The target is the chaperone NapD from Parasutterella.

Target sequence: MNYSALVVSSAPGRFPEMLKAIESLSNVEIHHKDEKTCRCIVIIEGEDIGVEMDKFKEISALDEVVDASLVAHNFEESAEITPIQDLTRLN

Starting binder: SKRKLLRVLRAAIRRARKAENFEERAGKIQDLFDIILRQMPEPDEDIEEIMREFMRVVRERLN

A model of the two together, with the target as the first chain:
Amino acid sequence: MNYSALVVSSAPGRFPEMLKAIESLSNVEIHHKDEKTCRCIVIIEGEDIGVEMDKFKEISALDEVVDASLVAHNFEESAEITPIQDLTRLN
Amino acid sequence: SKRKLLRVLRAAIRRARKAENFEERAGKIQDLFDIILRQMPEPDEDIEEIMREFMRVVRERLN
Repeated sequence: MNYSALVVSSAPGRFPEMLKAIESLSNVEIHHKDEKTCRCIVIIEGEDIGVEMDKFKEISALDEVVDASLVAHNFEESAEITPIQDLTRLN
Repeated sequence: SKRKLLRVLRAAIRRARKAENFEERAGKIQDLFDIILRQMPEPDEDIEEIMREFMRVVRERLN
């Protein structure tokens, strides 16, 4: 199971709407909510990098979301060995 | 869960340490810490340990 972290930002005044939209999505968790800067940390859970990237794009496409920044993901639990070339090509 | 966040942070630091675009990755990691610390004025031992590891990596890469 792979995890990724995002910092997700909304426009001022739309932060509660953004949180509700994200909460309705599967395989995501909101961990911290910073109302003053309209940002939150979202953890994406997925079976592989492709699923996580699809979820990242879905979040980024929400009307309430001004910016979503992908920090990292953890795929060590998948026990998959992927050559660095393949990872670079997929990204 | 805090366990998931800790695992992501550790992985992000490890990947950033080896990356050519270290400054970009480190900035994103710093953004995560900024949000966490705003919501947790007194971070627990696990968060403090990871923050110290991050600072060590930053010092290593900037030399």

All structures are models, and each change's effect on binding is computed rather than measured.

## Q39T

Binder Q39, in helix 2, lies against target H32 and K33 and hydrogen-bonds to the K33 backbone. Threonine is predicted to improve binding, and this variant becomes the incumbent. T39 hydrogen-bonds to target H32 and contacts D34. A short side chain probably holds its polar group in place more cheaply than flexible glutamine.

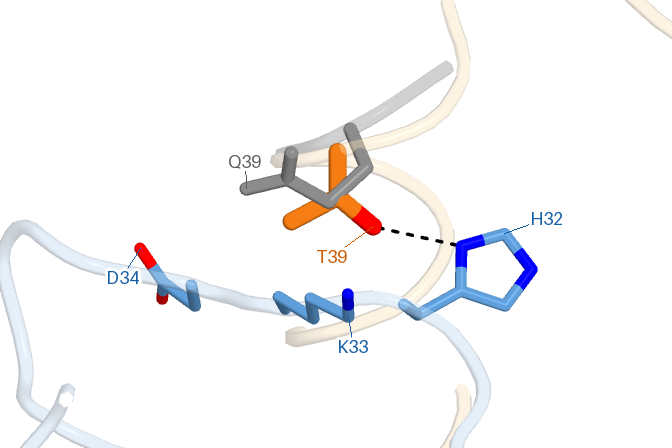
Q39T near target H32, K33 and D34, with the old side chain gray, the new one orange and target residues blue. Dashes in these pictures mark polar contacts in a single prediction; some don't hold up in repeat predictions, and the text doesn't count them.

## L32M

Binder L32, in helix 2, rests on a hydrophobic patch of target V7, I41 and V71. Methionine is predicted to be tolerated, but the incumbent stays. M32 trades target V7 for A5, apparently an even nonpolar exchange.

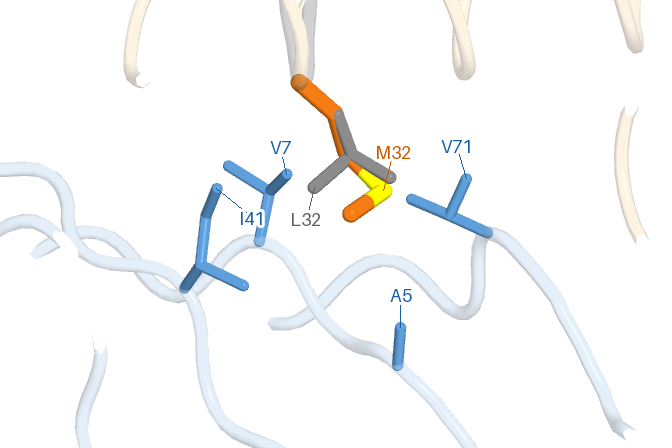
L32M with target A5, V7, I41 and V71.

## V8N + I35E

Binder V8, in helix 1, contacts target Y3 and A5, while I35, in helix 2, sits among target V7, H32, R39 and I41. The pair is predicted to impair binding severely. No reliable binding mode emerges. Both changes put polar groups on largely nonpolar surface, so either could be responsible.

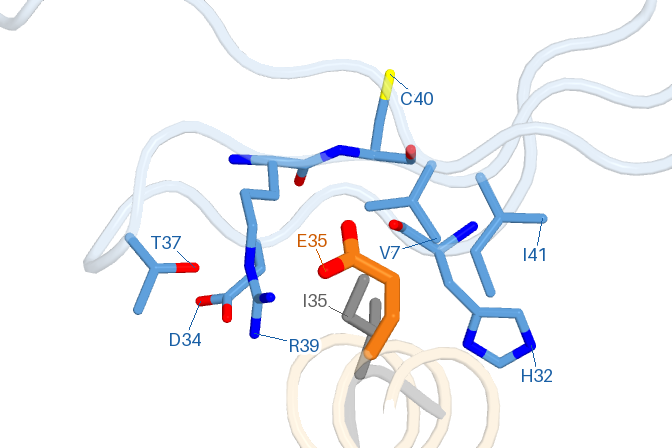
I35E overlaid on the earlier pose, with target V7, H32, R39, I41 and neighbors.

## L5V + R7K

In helix 1, binder L5 grazes target H32, I41 and I43, and R7 leans on target Y3. Predicted binding is essentially unchanged, and neither change is kept. V5 meets target H31 and I43, while K7 only brushes Y3 and N74. A small gain may offset a small loss.

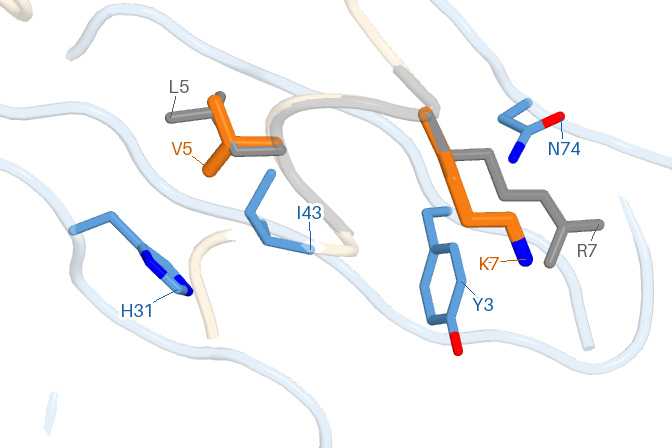
L5V + R7K with target Y3, H31, I43 and N74.

## S1K + R15A

The backbone of binder S1 hydrogen-bonds to target E29 and H31. Binder R15, in helix 1, hydrogen-bonds to target N74 and the H73 backbone. The changes are predicted to be neutral, and the incumbent stands. K1 just reaches target H31 and A15 has no lasting contact, suggesting that those hydrogen bonds contribute little.

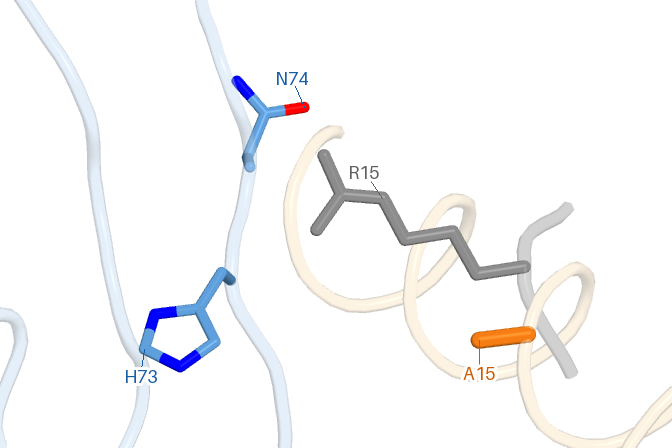
R15A beside target H73 and N74.

## I13V + E20G

Neither binder I13, in helix 1, nor E20, in the following loop, makes a persistent target contact. The modelled interface is about as good as before, and the incumbent remains. The replacements also stay clear of the target, which probably explains the indifference.

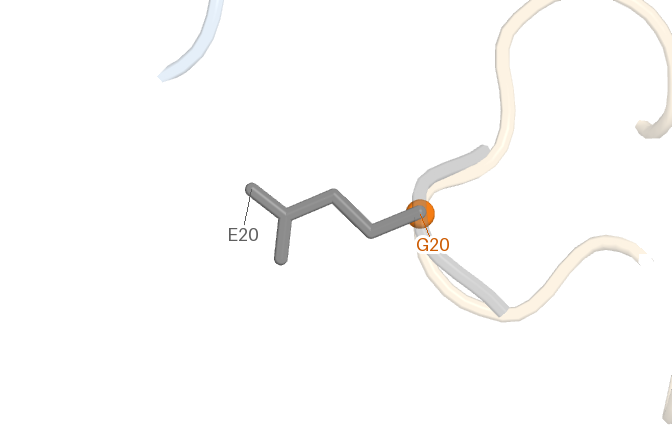
E20G, with no target residue close enough to draw.

## L32P + I36Y

Binder L32 covers target V7, I41 and V71, and I36, one turn along, contacts target H32 and I41. The modelled interface deteriorates. The binder shifts: P32 loses target V7, Y36 loses I41, and binder T39 no longer nestles against H32. Proline may distort helix 2, or tyrosine may be too bulky.

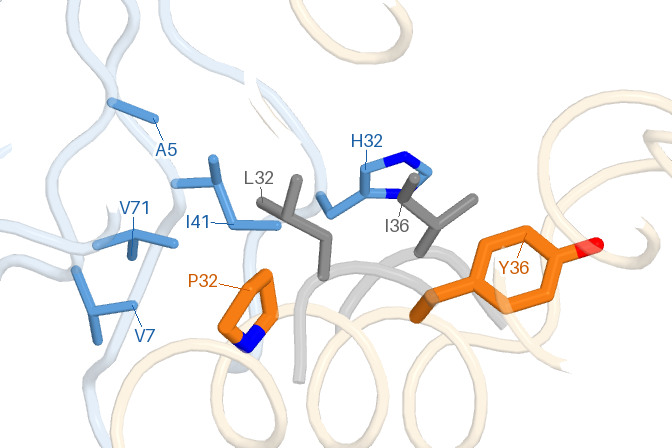
L32P + I36Y with target A5, V7, H32, I41 and V71.

## L32V + M40Y

Binder L32 lies on target V7, I41 and V71, whereas M40, just past helix 2, skims target H32. This variant is predicted to be tolerated, without displacing the incumbent. V32 retains target I41 and V71, and Y40 stays marginal. Leucine's reach to V7 looks dispensable.

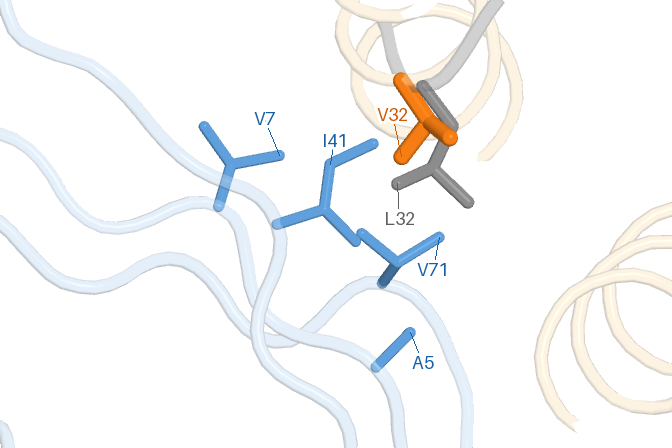
L32V with target A5, V7, I41 and V71.

## R15Y + N21T

Binder R15 hydrogen-bonds to target H73 and N74, and loop residue N21 grazes target E76. By the model, binding is about equally likely, so nothing is adopted. Y15 instead meets target I81 and P83, and T21 brushes Q85. Binder A11 and R25 pick up target N74 and I84, respectively. These peripheral contacts seem interchangeable with the old ones.

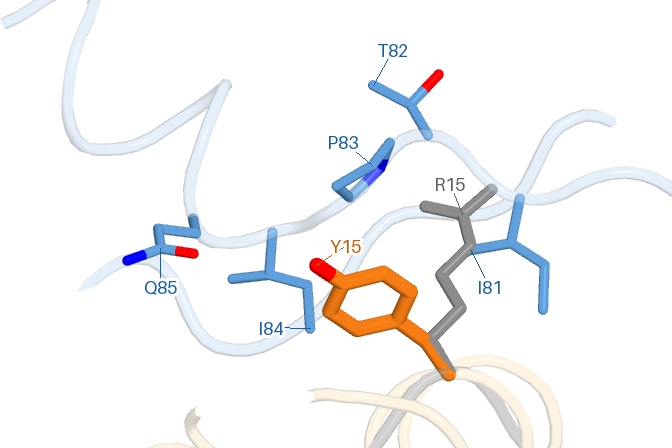
R15Y with target I81 through Q85.

## S1Q + I36H

Binder S1 makes backbone hydrogen bonds to target E29 and H31, and I36 sits against target H32 and I41. The pair is predicted to destabilize the complex. Q1 and H36 only skim target H31 and H32, respectively, and binder L32 loses target V7. Since lysine was tolerated at position 1, I suspect the lost hydrophobic packing at 36.

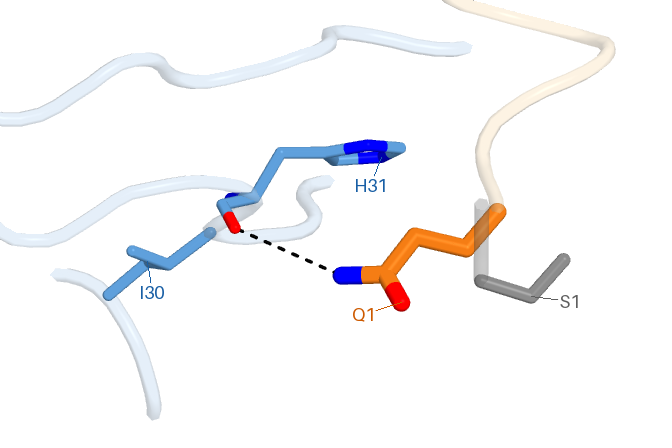
S1Q near target I30 and H31.

## I35R + R38H

Binder I35 fits among target V7, H32, R39 and I41, and R38, also in helix 2, forms a salt bridge with target D34. This variant is far less likely to bind, by the model. It has no dependable placement. Arginine at 35 would bring positive charge beside target R39, and histidine probably cannot sustain the salt bridge; either could be costly.

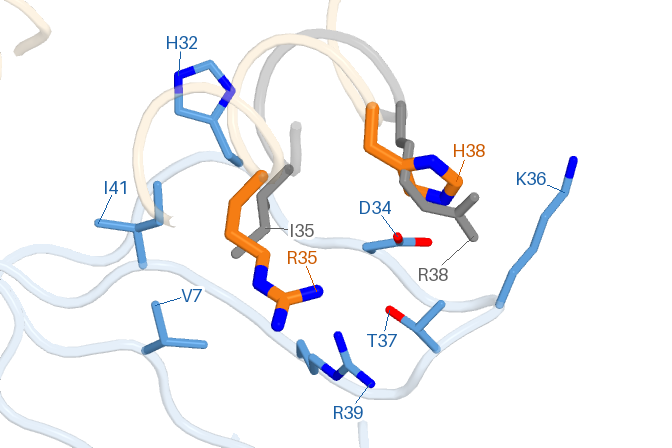
I35R + R38H with target V7, H32, D34, R39, I41 and neighbors.

## V8M + N21R

Binder V8 contacts target Y3 and A5, while N21 lightly touches target E76. Together the changes are predicted to be damaging. M8 adds target S4 and I43, but binder R7 loses target Y3, and R21 has no stable partner. Methionine may hold helix 1 off the sheet despite its extra contacts, though its effect is not isolated.

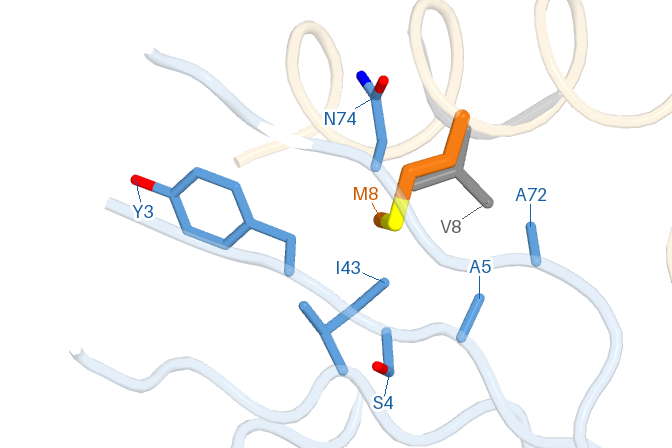
V8M with target Y3, S4, A5, I43, A72 and N74.

## R15N + L32P

Binder R15 hydrogen-bonds to target H73 and N74, and L32 covers target V7, I41 and V71. The variant is predicted to impair binding. N15 only grazes target H73 and I81. P32 keeps leucine's partners, but the binder shifts and its K28 leaves target V71. Other replacements at 15 were tolerated, so proline, which lacks the amide hydrogen a helix needs, is the likelier cause.

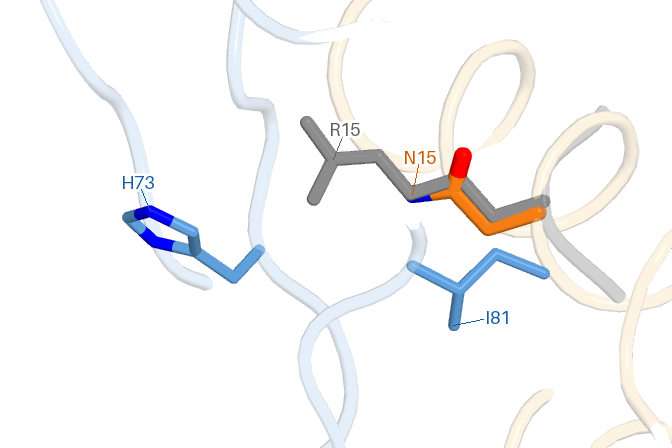
R15N near target H73 and I81.

## R3Y + L32A

Binder R3, in helix 1, has no sustained target contact, while L32 lies on target V7, I41 and V71. The pair is predicted to be advantageous, and both changes enter the incumbent. Binder Y3 stays off the interface, A32 touches only target V71, and binder K28 loses that same valine. The contacts do not explain the gain. Helix-friendly alanine may allow closer seating, but tyrosine could contribute indirectly.

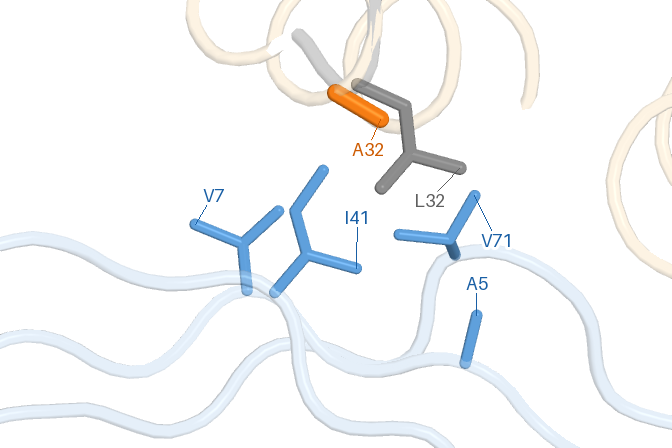
L32A with target A5, V7, I41 and V71.

## R7S + A12G

In helix 1, binder R7 leans on target Y3 and A12 on target A72. The modelled interface improves, making this variant the incumbent. S7 hydrogen-bonds to target N74, which loses its bond to binder R15, and G12 just skims target A72 and H73. Binder L5, V8 and R15 gain packing against target I43, A72 and H73, respectively. The smaller residues may together let the helix settle closer.

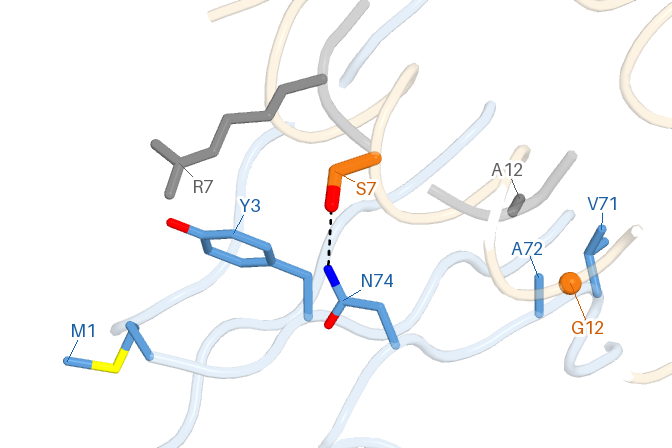
R7S + A12G with target M1, Y3, V71, A72 and N74.

## K2R

Binder K2, early in helix 1, has no regular target partner. Arginine leaves predicted binding much the same and is not retained. R2 preserves the charge and only brushes target H31, probably too lightly to matter.

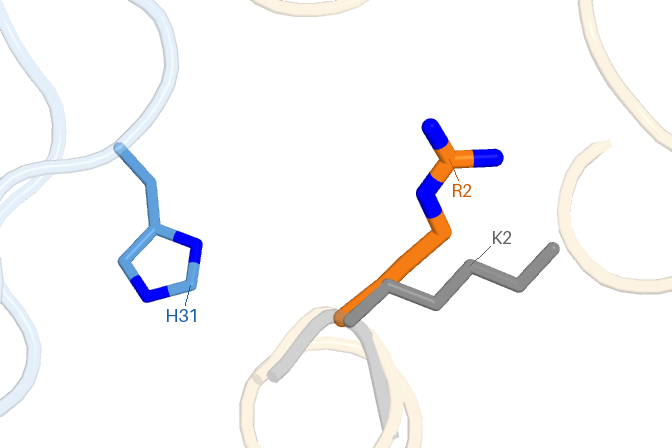
K2R near target H31.

## S1L + I29L

Binder S1 now only grazes target E29 and H31, and I29, in helix 2, lightly touches target V71. The changes are predicted to destabilize the complex. Yet L1 packs against target H31 and L29 against V71, so the contacts offer no clear explanation.

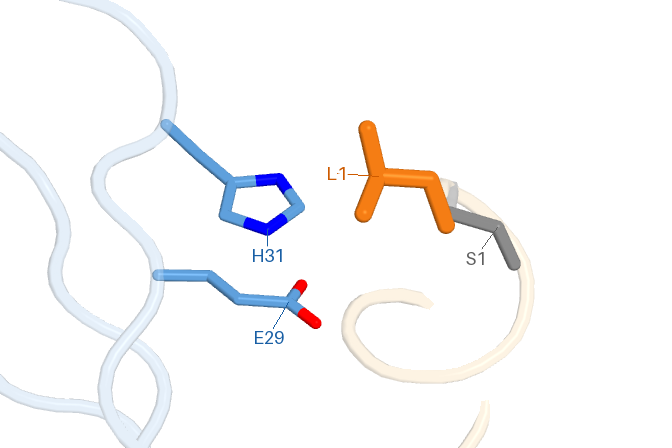
S1L with target E29 and H31.

## I36N + R38M

Binder I36 contacts target H32 and I41, while R38 lies along target K36 and forms a salt bridge with D34. The pair is predicted to be highly damaging. The model finds no convincing arrangement of the complex. Hydrophobic packing and a charge pair are removed together, and their shares cannot be separated.

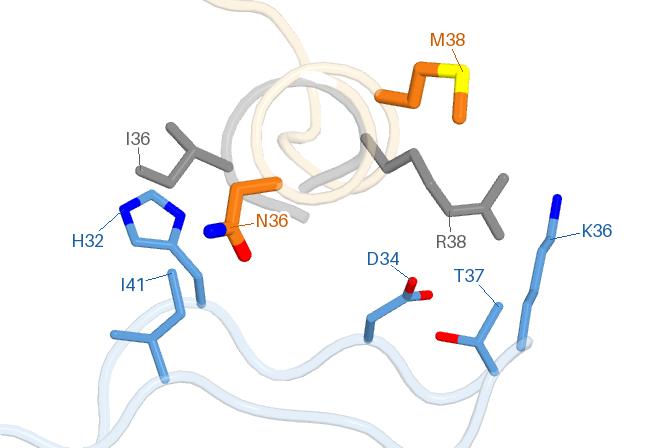
I36N + R38M overlaid on the earlier pose, with target H32, D34, K36, T37 and I41.

## The resulting design

The best design carries R3Y + R7S + A12G + L32A + Q39T. It is predicted to bind far better than the starting binder, with a confidently modelled interface.

Final binder: SKYKLLSVLRAGIRRARKAENFEERAGKIQDAFDIILRTMPEPDEDIEEIMREFMRVVRERLN

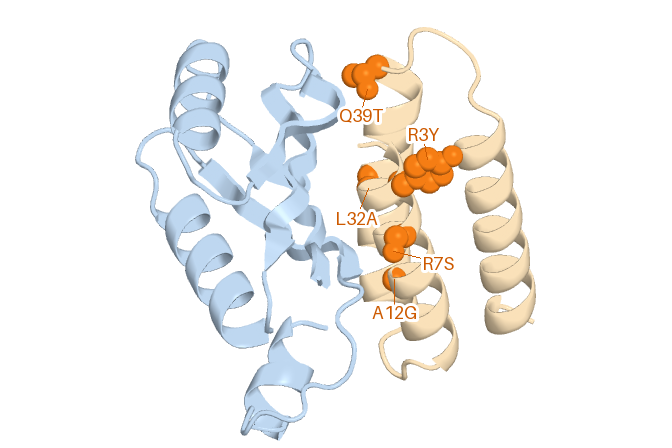
The final complex, target pale blue and binder pale orange, with side chains that differ from the start as orange spheres.

## What the target wants

The predictions favor two helices laid against the target's sheet, anchored by branched hydrophobic side chains: binder V8 on target Y3, A5 and A72, I35 among target V7, H32, R39 and I41, and I36 on target H32 and I41. Every variant altering one of these fared worse, though always with a second change present.

Around that core, they favor a short hydroxyl side chain at binder 39 to hydrogen-bond with target H32. Serine at 7, bonding to target N74, glycine at 12 and alanine at 32 also appear in improved variants, each as part of a pair. Binder R38 against target D34 looks worth keeping, although it was never changed alone. So does K4, whose salt bridges to target E29 and E45 persist but were untested. Binder positions 2, 13, 15 and 20 appear more permissive.

The predictions argue against charge at binder 35, polar or bulkier residues at 8 and 36, and proline at 32. Extra contacts alone do not ensure better predicted binding.